# Tuning a minibinder against a YgjP-like metallopeptidase domain-containing protein

The target was a YgjP-like metallopeptidase domain-containing protein from Bacteroidia.

Target sequence: MAKDSFLMHISGIGPVLFKANHRYKRLSIKLKPFEYVTVMFPPGYSSKKVMAFVEEKKAWITHNLKKIEHIEQRKTVFDENSTFRTHSFQLKVEKGAGSDIKMTLAKGVLNVVYPAHLPVTDLFVQNTIRKGIEEAMRLEAKIVLPKKVKDFASRYHFSYNKVFIKNLKSRWGSCSAVNNINLNLQLMRLPEHLIDYVVLHELCHTKEKNHGPGFWTLLNKVTGGKAKLLAAEMKQYRTTIY

Starting binder: MKMKEEKLKDPETGEEYTLWTFSPEGSKLSPSTIKFLKELAKLVKEEGLKVTMLGEVQKIWEEIKKNL

Modelled complex:
């Protein structure tokens, strides 16, 4: 499929994505963290007009990029020195030949080879490493989490329908009205006792749909009286990798 | 970006592993985008501007400049 976009370096800004689409009615600029600055325009627009617009807006772009830079600086940069690990694997990052990024998951290692001609901080490299980590965690979670649900359900006499592995932004898991157990693949980043806590929490919802006294009594029973302590410990962790 | 997932075996050890290959998306540009770049190339030449294309479009850009 033919593309209506291309990436160009603009002095003072950095990489800028120029994107044409018939749905756009005017020149506009999109600024979002972890995305290229994007100049959007209708197809057939004059290149002179587009470049003049970018120059006219350059001060505004650079001012707002400083705000975005603050947000981006707090986010993890995955590189050759990273010590990132999950329940079942550790990350290894190295340079290699070619223009592709290749990742292998074997023997507890997610090995990333990125193009030697790019800095590791390149947005393509960083966004791709993050996607690869997500895919590796999805495979890991699909093996680990259903086994934990099955084992705990057998041990504590819960009944559940089906387990789904999702990537959720705001919660670690959920239990549907029909007892489907939804678990966040991001759980693979937690200490195992907290993974177990979330699984037990969702299993308790098969018997107690609300967070009333009955739910907490049941959760304490299956966590050795530690339900509130574990809930507080969970607050130290976020559902997204910063 | 284009992602490919493969389940493979190491020919020496027989161990299974997963390979993901992430490629930049193809660089075939629409006619209107090529027209845009041709106009830009003329503007750059006329005004002595310095323009740096990034990624897959670089090869197309250099070919356009060569044919001005």
């Amino acid at each position: 499929m033919a593309k209506d976009s291309f990436l160009m370096h603009i002095s003072g800004i950095g990489p800028v994505l120029f994107k044409a689409n018939h749905r756009y009615k005017r020149l506009s600029i999109k600024l979002k963290p972890f995305e290229y600055v994007t100049v959007m325009f209708p197809p057939g627009y004059s290149s002179k007009k587009v470049m003049a617009f970018v120059e006219e807006k350059k001060a505004w772009i650079t001012h707002n990029l400083k705000k975005i830079e603050h947000i981006e600086q707090r986010k993890t940069v995955f590189d050759e020195n990273s010590t990132f690990r999950t329940h079942s694997f550790q990350l290894k990052v190295e340079k290699g030949a070619g223009s592709d990024i290749k990742m292998t998951l074997a023997k507890g290692v997610l090995n990333v080879v990125y193009p030697a001609h790019l800095p590791v901080t390149d947005l393509f490299v960083q966004n791709t490493i993050r996607k690869g980590i997500e895919e590796a965690m999805r495979l890991e979670a699909k093996i680990v989490l259903p086994k934990k649900v099955k084992d705990f359900a057998s041990r504590y006499h819960f009944s559940y329908n089906k387990v789904f592995i999702k990537n959720l932004k705001s919660r670690w898991g959920s239990c549907s009205a029909v007892n489907n157990i939804n678990l966040n693949l991001q759980l693979m980043r937690l200490p195992e006792h907290l993974i177990d806590y979330v699984v037990l929490h969702e299993l308790c919802h098969t018997k107690e749909k609300n967070h009333g006294p009955g739910f907490w009594t049941l959760l304490n029973k299956v966590t050795g009286g530690k339900a509130k302590l574990l809930a507080a410990e969970m607050k130290q962790y976020r559902t997204t990798i910063y | 970006m284009k992602m490919k997932e493969e389940k493979l075996k190491d020919p020496e050890t027989g161990e299974e592993y997963t390979l993901w290959t992430f490629s930049p998306e193809g660089s075939k540009l629409s006619p209107s985008t090529i027209k845009f770049l041709k106009e830009l190339a003329k503007l750059v030449k006329e005004e002595g501007l310095k323009v740096t294309m990034l990624g897959e479009v670089q090869k197309i850009w250099e070919e356009i400049k060569k044919n001005l």

All structures and binding outcomes here came from computation, and none was measured.

## The binder's first helix and its loops

The first candidate changed the starting binder, the initial template, by T to F at position 18 and F to D at position 36. The predicted result was impaired binding. Binder position 18 kept its backbone hydrogen bond to target L105 and its contact with L139. Binder F36 had nestled among target F6, F41, S47 and V50, whereas D36 only grazed S47. A short, charged side chain probably suited this largely nonpolar patch poorly, though the swaps were not separated.

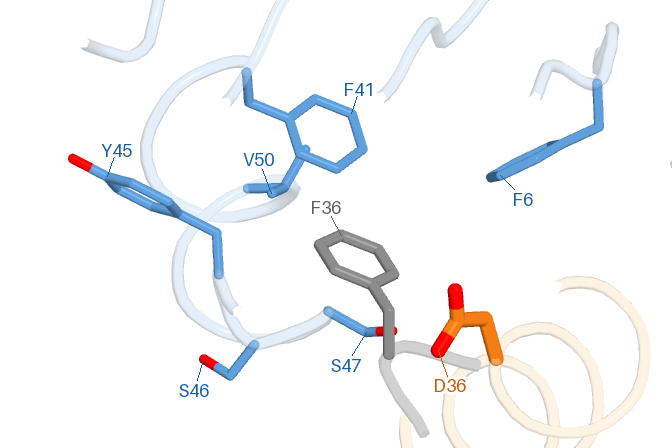
F to D at binder position 36 near target F6, F41, S47 and V50, with the old side chain gray, the new one orange and target residues blue. In every panel, a dashed line is a polar contact in that particular model; some don't hold up in repeat predictions, and the text doesn't count them.

Swapping M to R at position 1 and K to S at position 28 spared predicted affinity, and the template stayed. Binder M1 had rested on target F124, T128 and K131, while R1 found no lasting partner. Binder S28 lost the backbone hydrogen bond that K28 had made with target K3. These contacts seemed dispensable, although a new hydrogen bond from binder T21 to target K102 may have compensated.

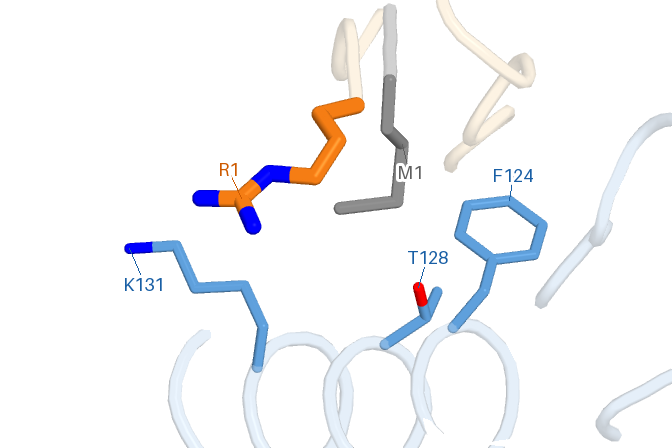
M to R at binder position 1, with target F124, T128 and K131.

Y to F at position 17 with L to F at position 54 placed the next candidate below the template in predicted binding. Binder F17 still lay against target T104 and A106. Binder F54, like the leucine, bonded to the backbone of target L7 and touched L7, M8, H9 and P15. The contacts did not explain the drop.

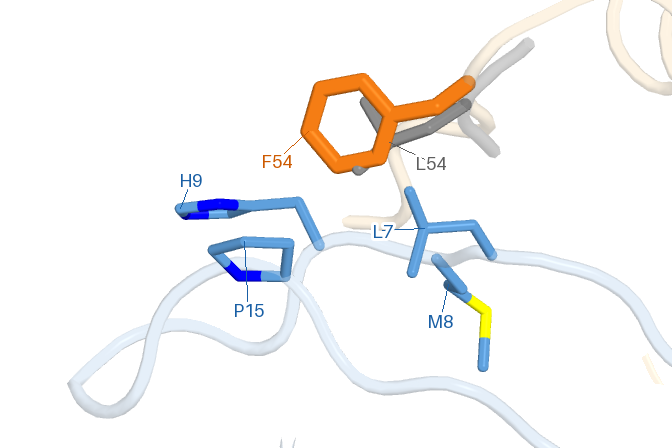
L to F at binder position 54, with target L7, M8, H9 and P15.

## The second strand and the helix that follows it

Following W to F at position 20 and G to E at position 26, the binder was expected to bind about as tightly as the template, which was kept. Binder W20 had filled a pocket formed by target M103, L105, L110, E135, A136 and L139. The smaller F20 no longer reached L105 or L110, but held the rest and the backbone hydrogen bond to M103. Binder E26 only brushed target A2. The pocket apparently tolerated a smaller aromatic ring.

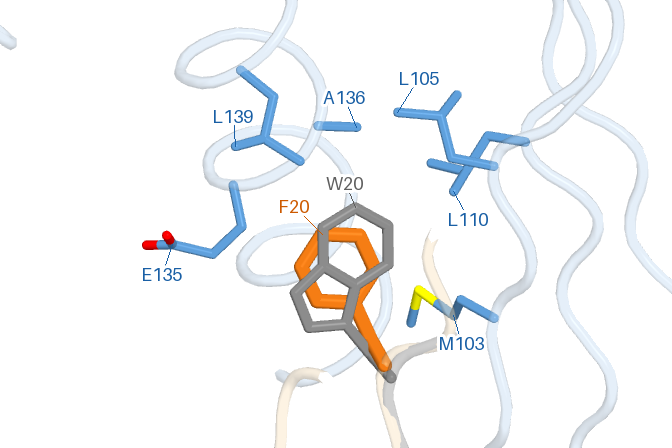
W to F at binder position 20, with target M103, L105, L110, E135, A136 and L139.

The template was next changed by W to F at position 20 and L to V at position 40, and modelled binding suffered. This time binder F20 gave up only target L105. Binder L40 had touched target M8 and M51 and hydrogen-bonded to S47 through its backbone, but V40 hardly met S47 and reached neither methionine. Since F20 had been tolerated before, the shorter side chain at position 40 was the likelier cause.

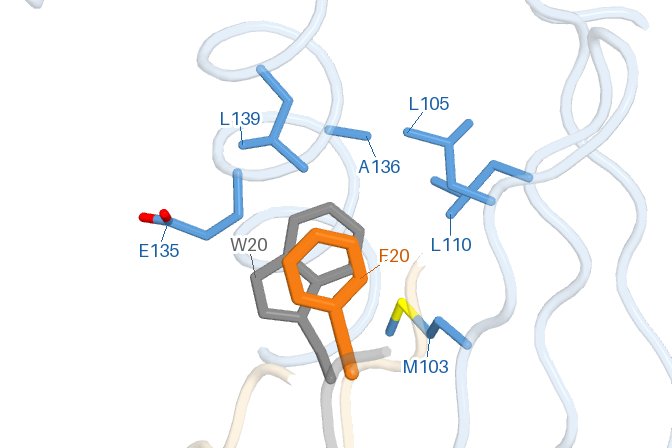
W to F at binder position 20, with the surrounding target residues M103, L105, L110, E135, A136 and L139.

The pair T to V at position 21 and L to R at position 37 severely compromised predicted affinity. Binder T21 had sat against target D100 and K102, and binder L37 against target F6. The candidate could not be placed reliably on the target, so there were no new contacts to read. Putting a charge at a nonpolar contact, or removing a hydroxyl beside charged residues, could each have contributed.

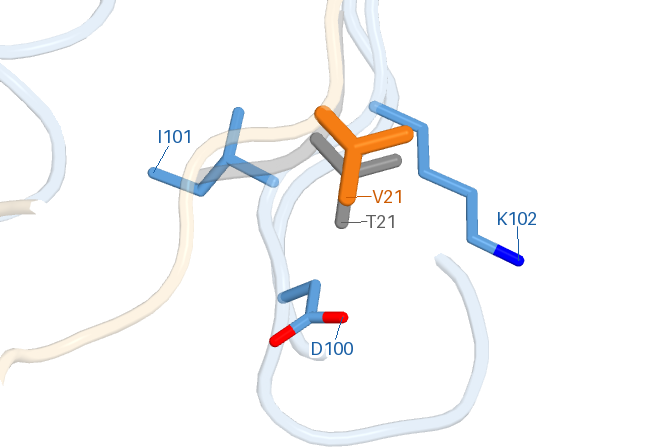
T to V at binder position 21, with target D100, I101 and K102.

With Y to F at position 17 and F to Y at position 36, predicted binding fell below the template's. Both binder residues kept their partners: target T104 and A106 for F17, and target F6, F41, S47 and V50 for Y36. Elsewhere, binder T33 lost its hydrogen bond to target D4, and binder T21 its contact with target K102. The added hydroxyl may have been unwelcome in a nonpolar patch, but F17 had also appeared in an earlier weaker candidate.

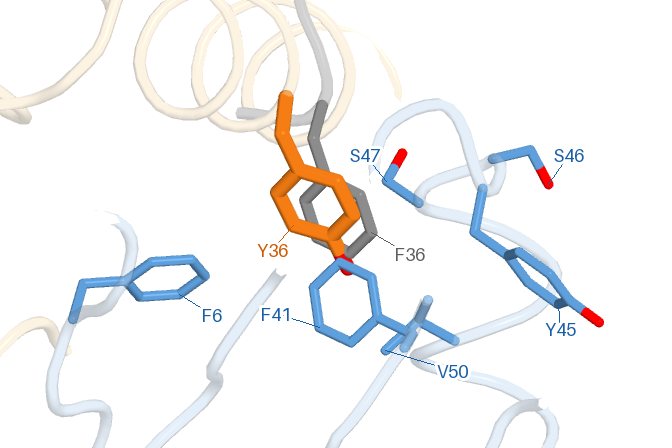
F to Y at binder position 36, with target F6, F41, S47 and V50.

After E to Q at position 39 and K to Q at position 42, the binder was predicted to hold the target about as well as the template, which remained in place. Binder Q39 preserved the glutamate's hydrogen bond to the backbone of target S47, so that bond evidently needed no charge. Binder position 42 had no persistent partner in either form.

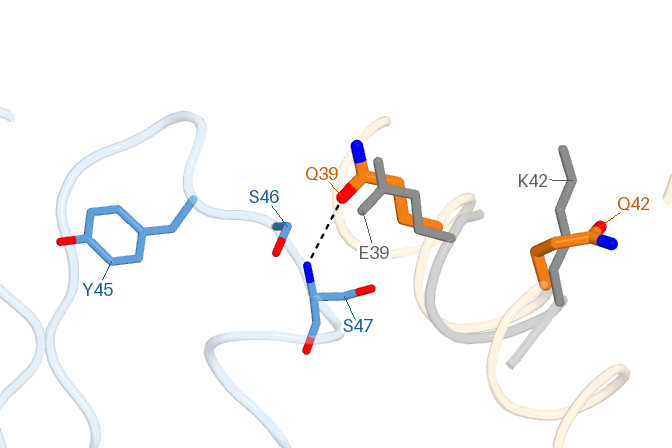
E to Q at binder position 39 and K to Q at position 42, with target Y45, S46 and S47.

Another candidate combined E to Q at position 39 with L to F at position 54, and the computed effect was weaker binding. Binder Q39 kept its bond to target S47, and binder F54 again retained all the leucine's partners. With Q39 tolerated just before and F54 now in two weaker candidates, position 54 appeared to prefer leucine. The ring may have fitted less well, though the contacts showed no reason.

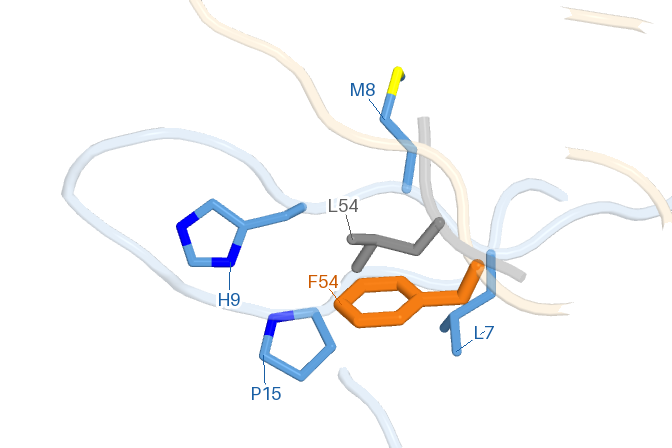
L to F at binder position 54, beside target L7, M8, H9 and P15.

## The connecting loop, the strands and the second helix

The swaps P to L at position 24 and L to Y at position 29 boosted predicted affinity, and this candidate became the template. Binder L24 touched target F124, as the proline had. Binder L29 had only skimmed target A2, K3 and S5, whereas Y29 settled against K3. Binder M1 also moved from target F124 and T128 to M103 and E135. An aromatic ring lying along a lysine side chain could have helped, as could a more flexible loop without proline, but neither swap was tested alone.

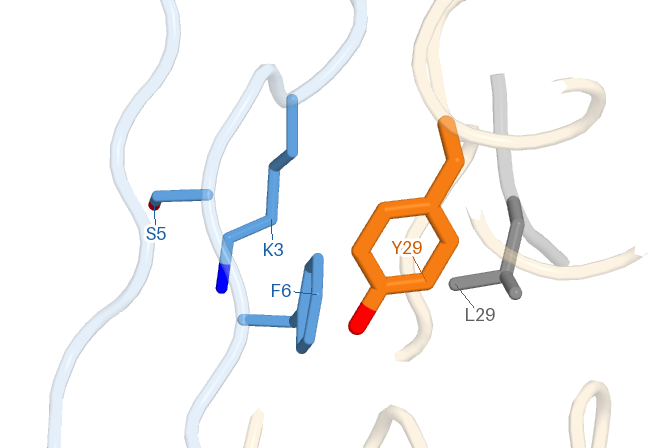
L to Y at binder position 29, with target K3, S5 and F6 and the old binder overlaid on the new pose.

D to M at position 10 with V to D at position 57 put predicted binding far below the new template's. Binder D10 had formed a salt bridge with target K107, while M10 merely grazed A106. Binder V57 had rested on target F6, but D57 formed a salt bridge with target K3 instead, and the pose shifted. That new charge pair apparently could not repay the loss of both original contacts.

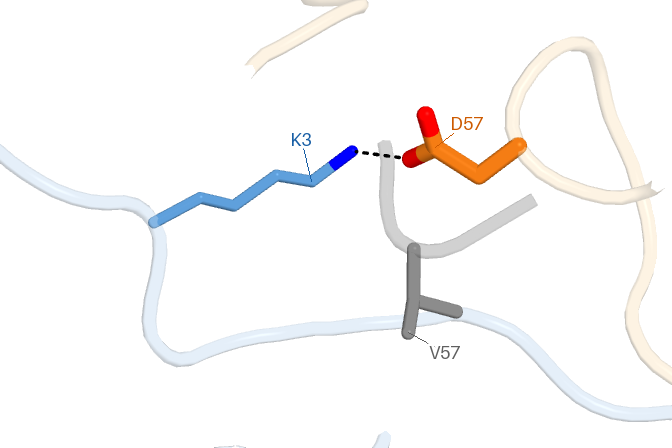
V to D at binder position 57, with target K3 and the old binder overlaid on the new pose.

Following F to Q at position 22 and L to F at position 43, the binder was expected to bind less tightly than the template. In the template's pose, binder F22 occupied the pocket around target M103, L105 and L139 that binder W20 had filled at the start, and bonded to the M103 backbone. In a shifted pose, Q22 bonded to the backbone of target I101 and lay on F124 and T128. Binder position 43 still touched target K48. Glutamine was probably a poor substitute for a large nonpolar ring.

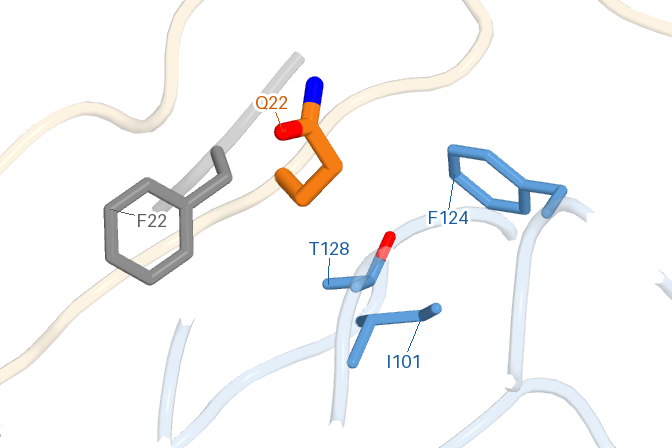
F to Q at binder position 22, with target I101, F124 and T128 and the old binder overlaid on the new pose.

The template was then changed by F to L at position 22 and Y to W at position 29, which impaired predicted binding. The pose shifted again, and binder L22 left the pocket for the same target partners as Q22. Binder W29 kept target K3 and added F6. Since both a polar and an aliphatic replacement accompanied a decline, position 22 seemed to need its aromatic bulk, although each came with a second swap.

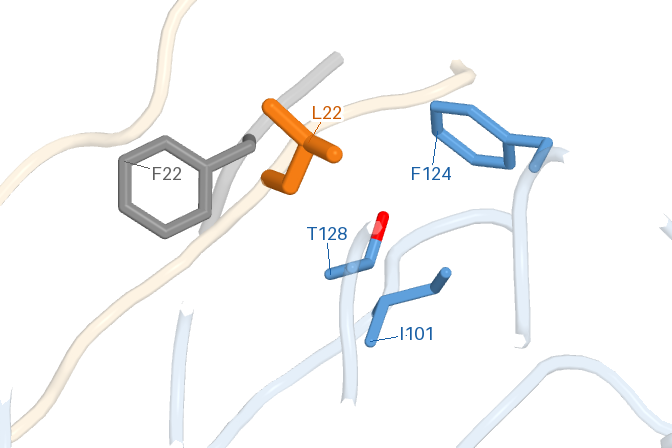
F to L at binder position 22, with target I101, F124 and T128 and the old binder overlaid on the new pose.

Swapping Y to F at position 29 and V to I at position 57 compromised modelled affinity. Binder F29 still met target K3, and binder I57 still met target F6, while binder M1 returned to target F124 and T128. These contacts left open whether the missing hydroxyl or the extra bulk was responsible.

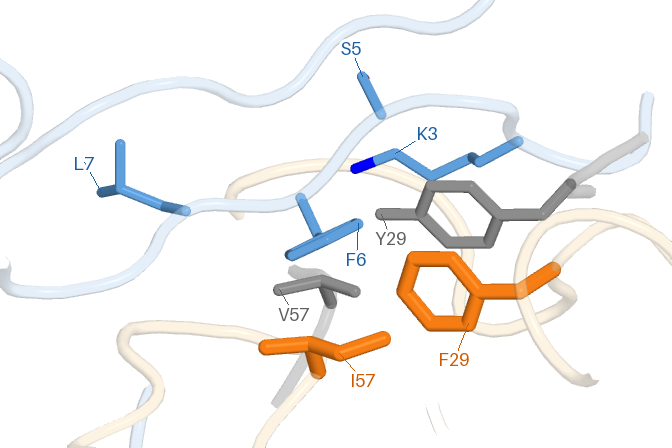
Y to F at binder position 29 and V to I at position 57, with target K3, S5, F6 and L7.

## The third strand and flanking positions

M to P at position 53 with I to T at position 60 placed predicted binding above the template's, and this candidate took over as the template. Binder M53 had touched target F6 and M8, while P53 touched only M8. Binder position 60 had no stable contact before or after. The pose shifted, and the swapped residues' contacts did not account for the gain. Proline might have stiffened the backbone next to the hydrogen bonds from binder T52 and L54 to the target's strand.

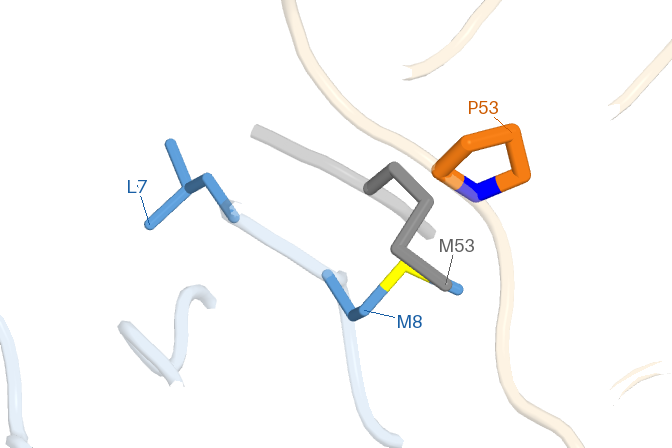
M to P at binder position 53, with target L7 and M8 and the old binder overlaid on the new pose.

Following G to P at position 26 and E to Q at position 39, the binder was predicted to bind about as tightly as the template, so neither swap was kept. Binder position 26 had no lasting target contact either way. Binder Q39 retained the hydrogen bond to the backbone of target S47 and added another to S47 from its own backbone, without evident benefit.

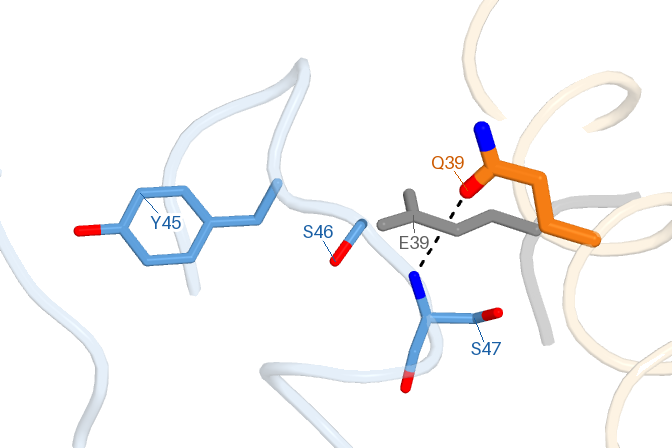
E to Q at binder position 39, with target Y45, S46 and S47 and the old binder overlaid on the new pose.

## What the predictions favored

The best design carried P to L at position 24, L to Y at position 29, M to P at position 53 and I to T at position 60. It was predicted to bind far better than the starting binder, with a confidently modelled interface.

Final binder: MKMKEEKLKDPETGEEYTLWTFSLEGSKYSPSTIKFLKELAKLVKEEGLKVTPLGEVQKTWEEIKKNL

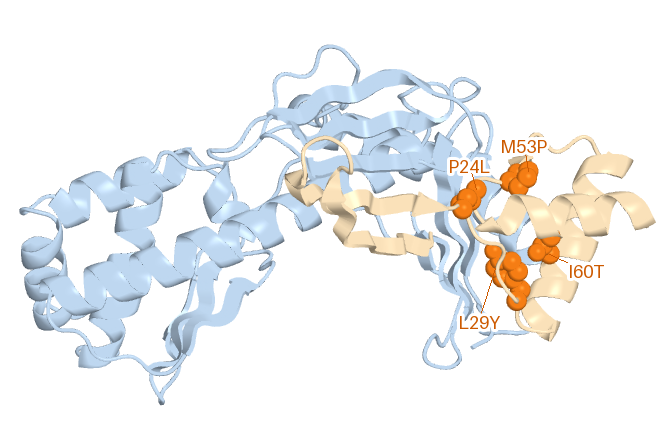
The final complex, with the target pale blue, the binder pale orange and side chains that differ from the start as orange spheres.

The predictions favored a binder that paired backbone to backbone with two target strands and covered the nonpolar surfaces beside them. On one side, binder T18, W20 and F22 bonded to target L105, M103 and I101, with W20 back in the pocket beside L139. Aromatic residues suited positions 20 and 22, and phenylalanine was tolerated at 20. On the other side, binder T52 and L54 bonded to target H9 and L7, with leucine preferred at 54.

Around target F6, F41, V50 and M51, the models favored the binder's nonpolar F36, L37, L40 and V57. Binder L24 with Y29, and P53 with T60, were supported only as pairs. Binder position 39 accepted glutamate or glutamine, and positions 1, 26, 28 and 42 appeared permissive.

Because swaps always came in pairs, the cautions were inferences. The predictions argued against charges at binder positions 36, 37 and 57, a shorter side chain at 40, a non-aromatic residue at 22 and phenylalanine at 54. They gave weaker grounds for avoiding replacement of the binder's tyrosines at 17 and 29.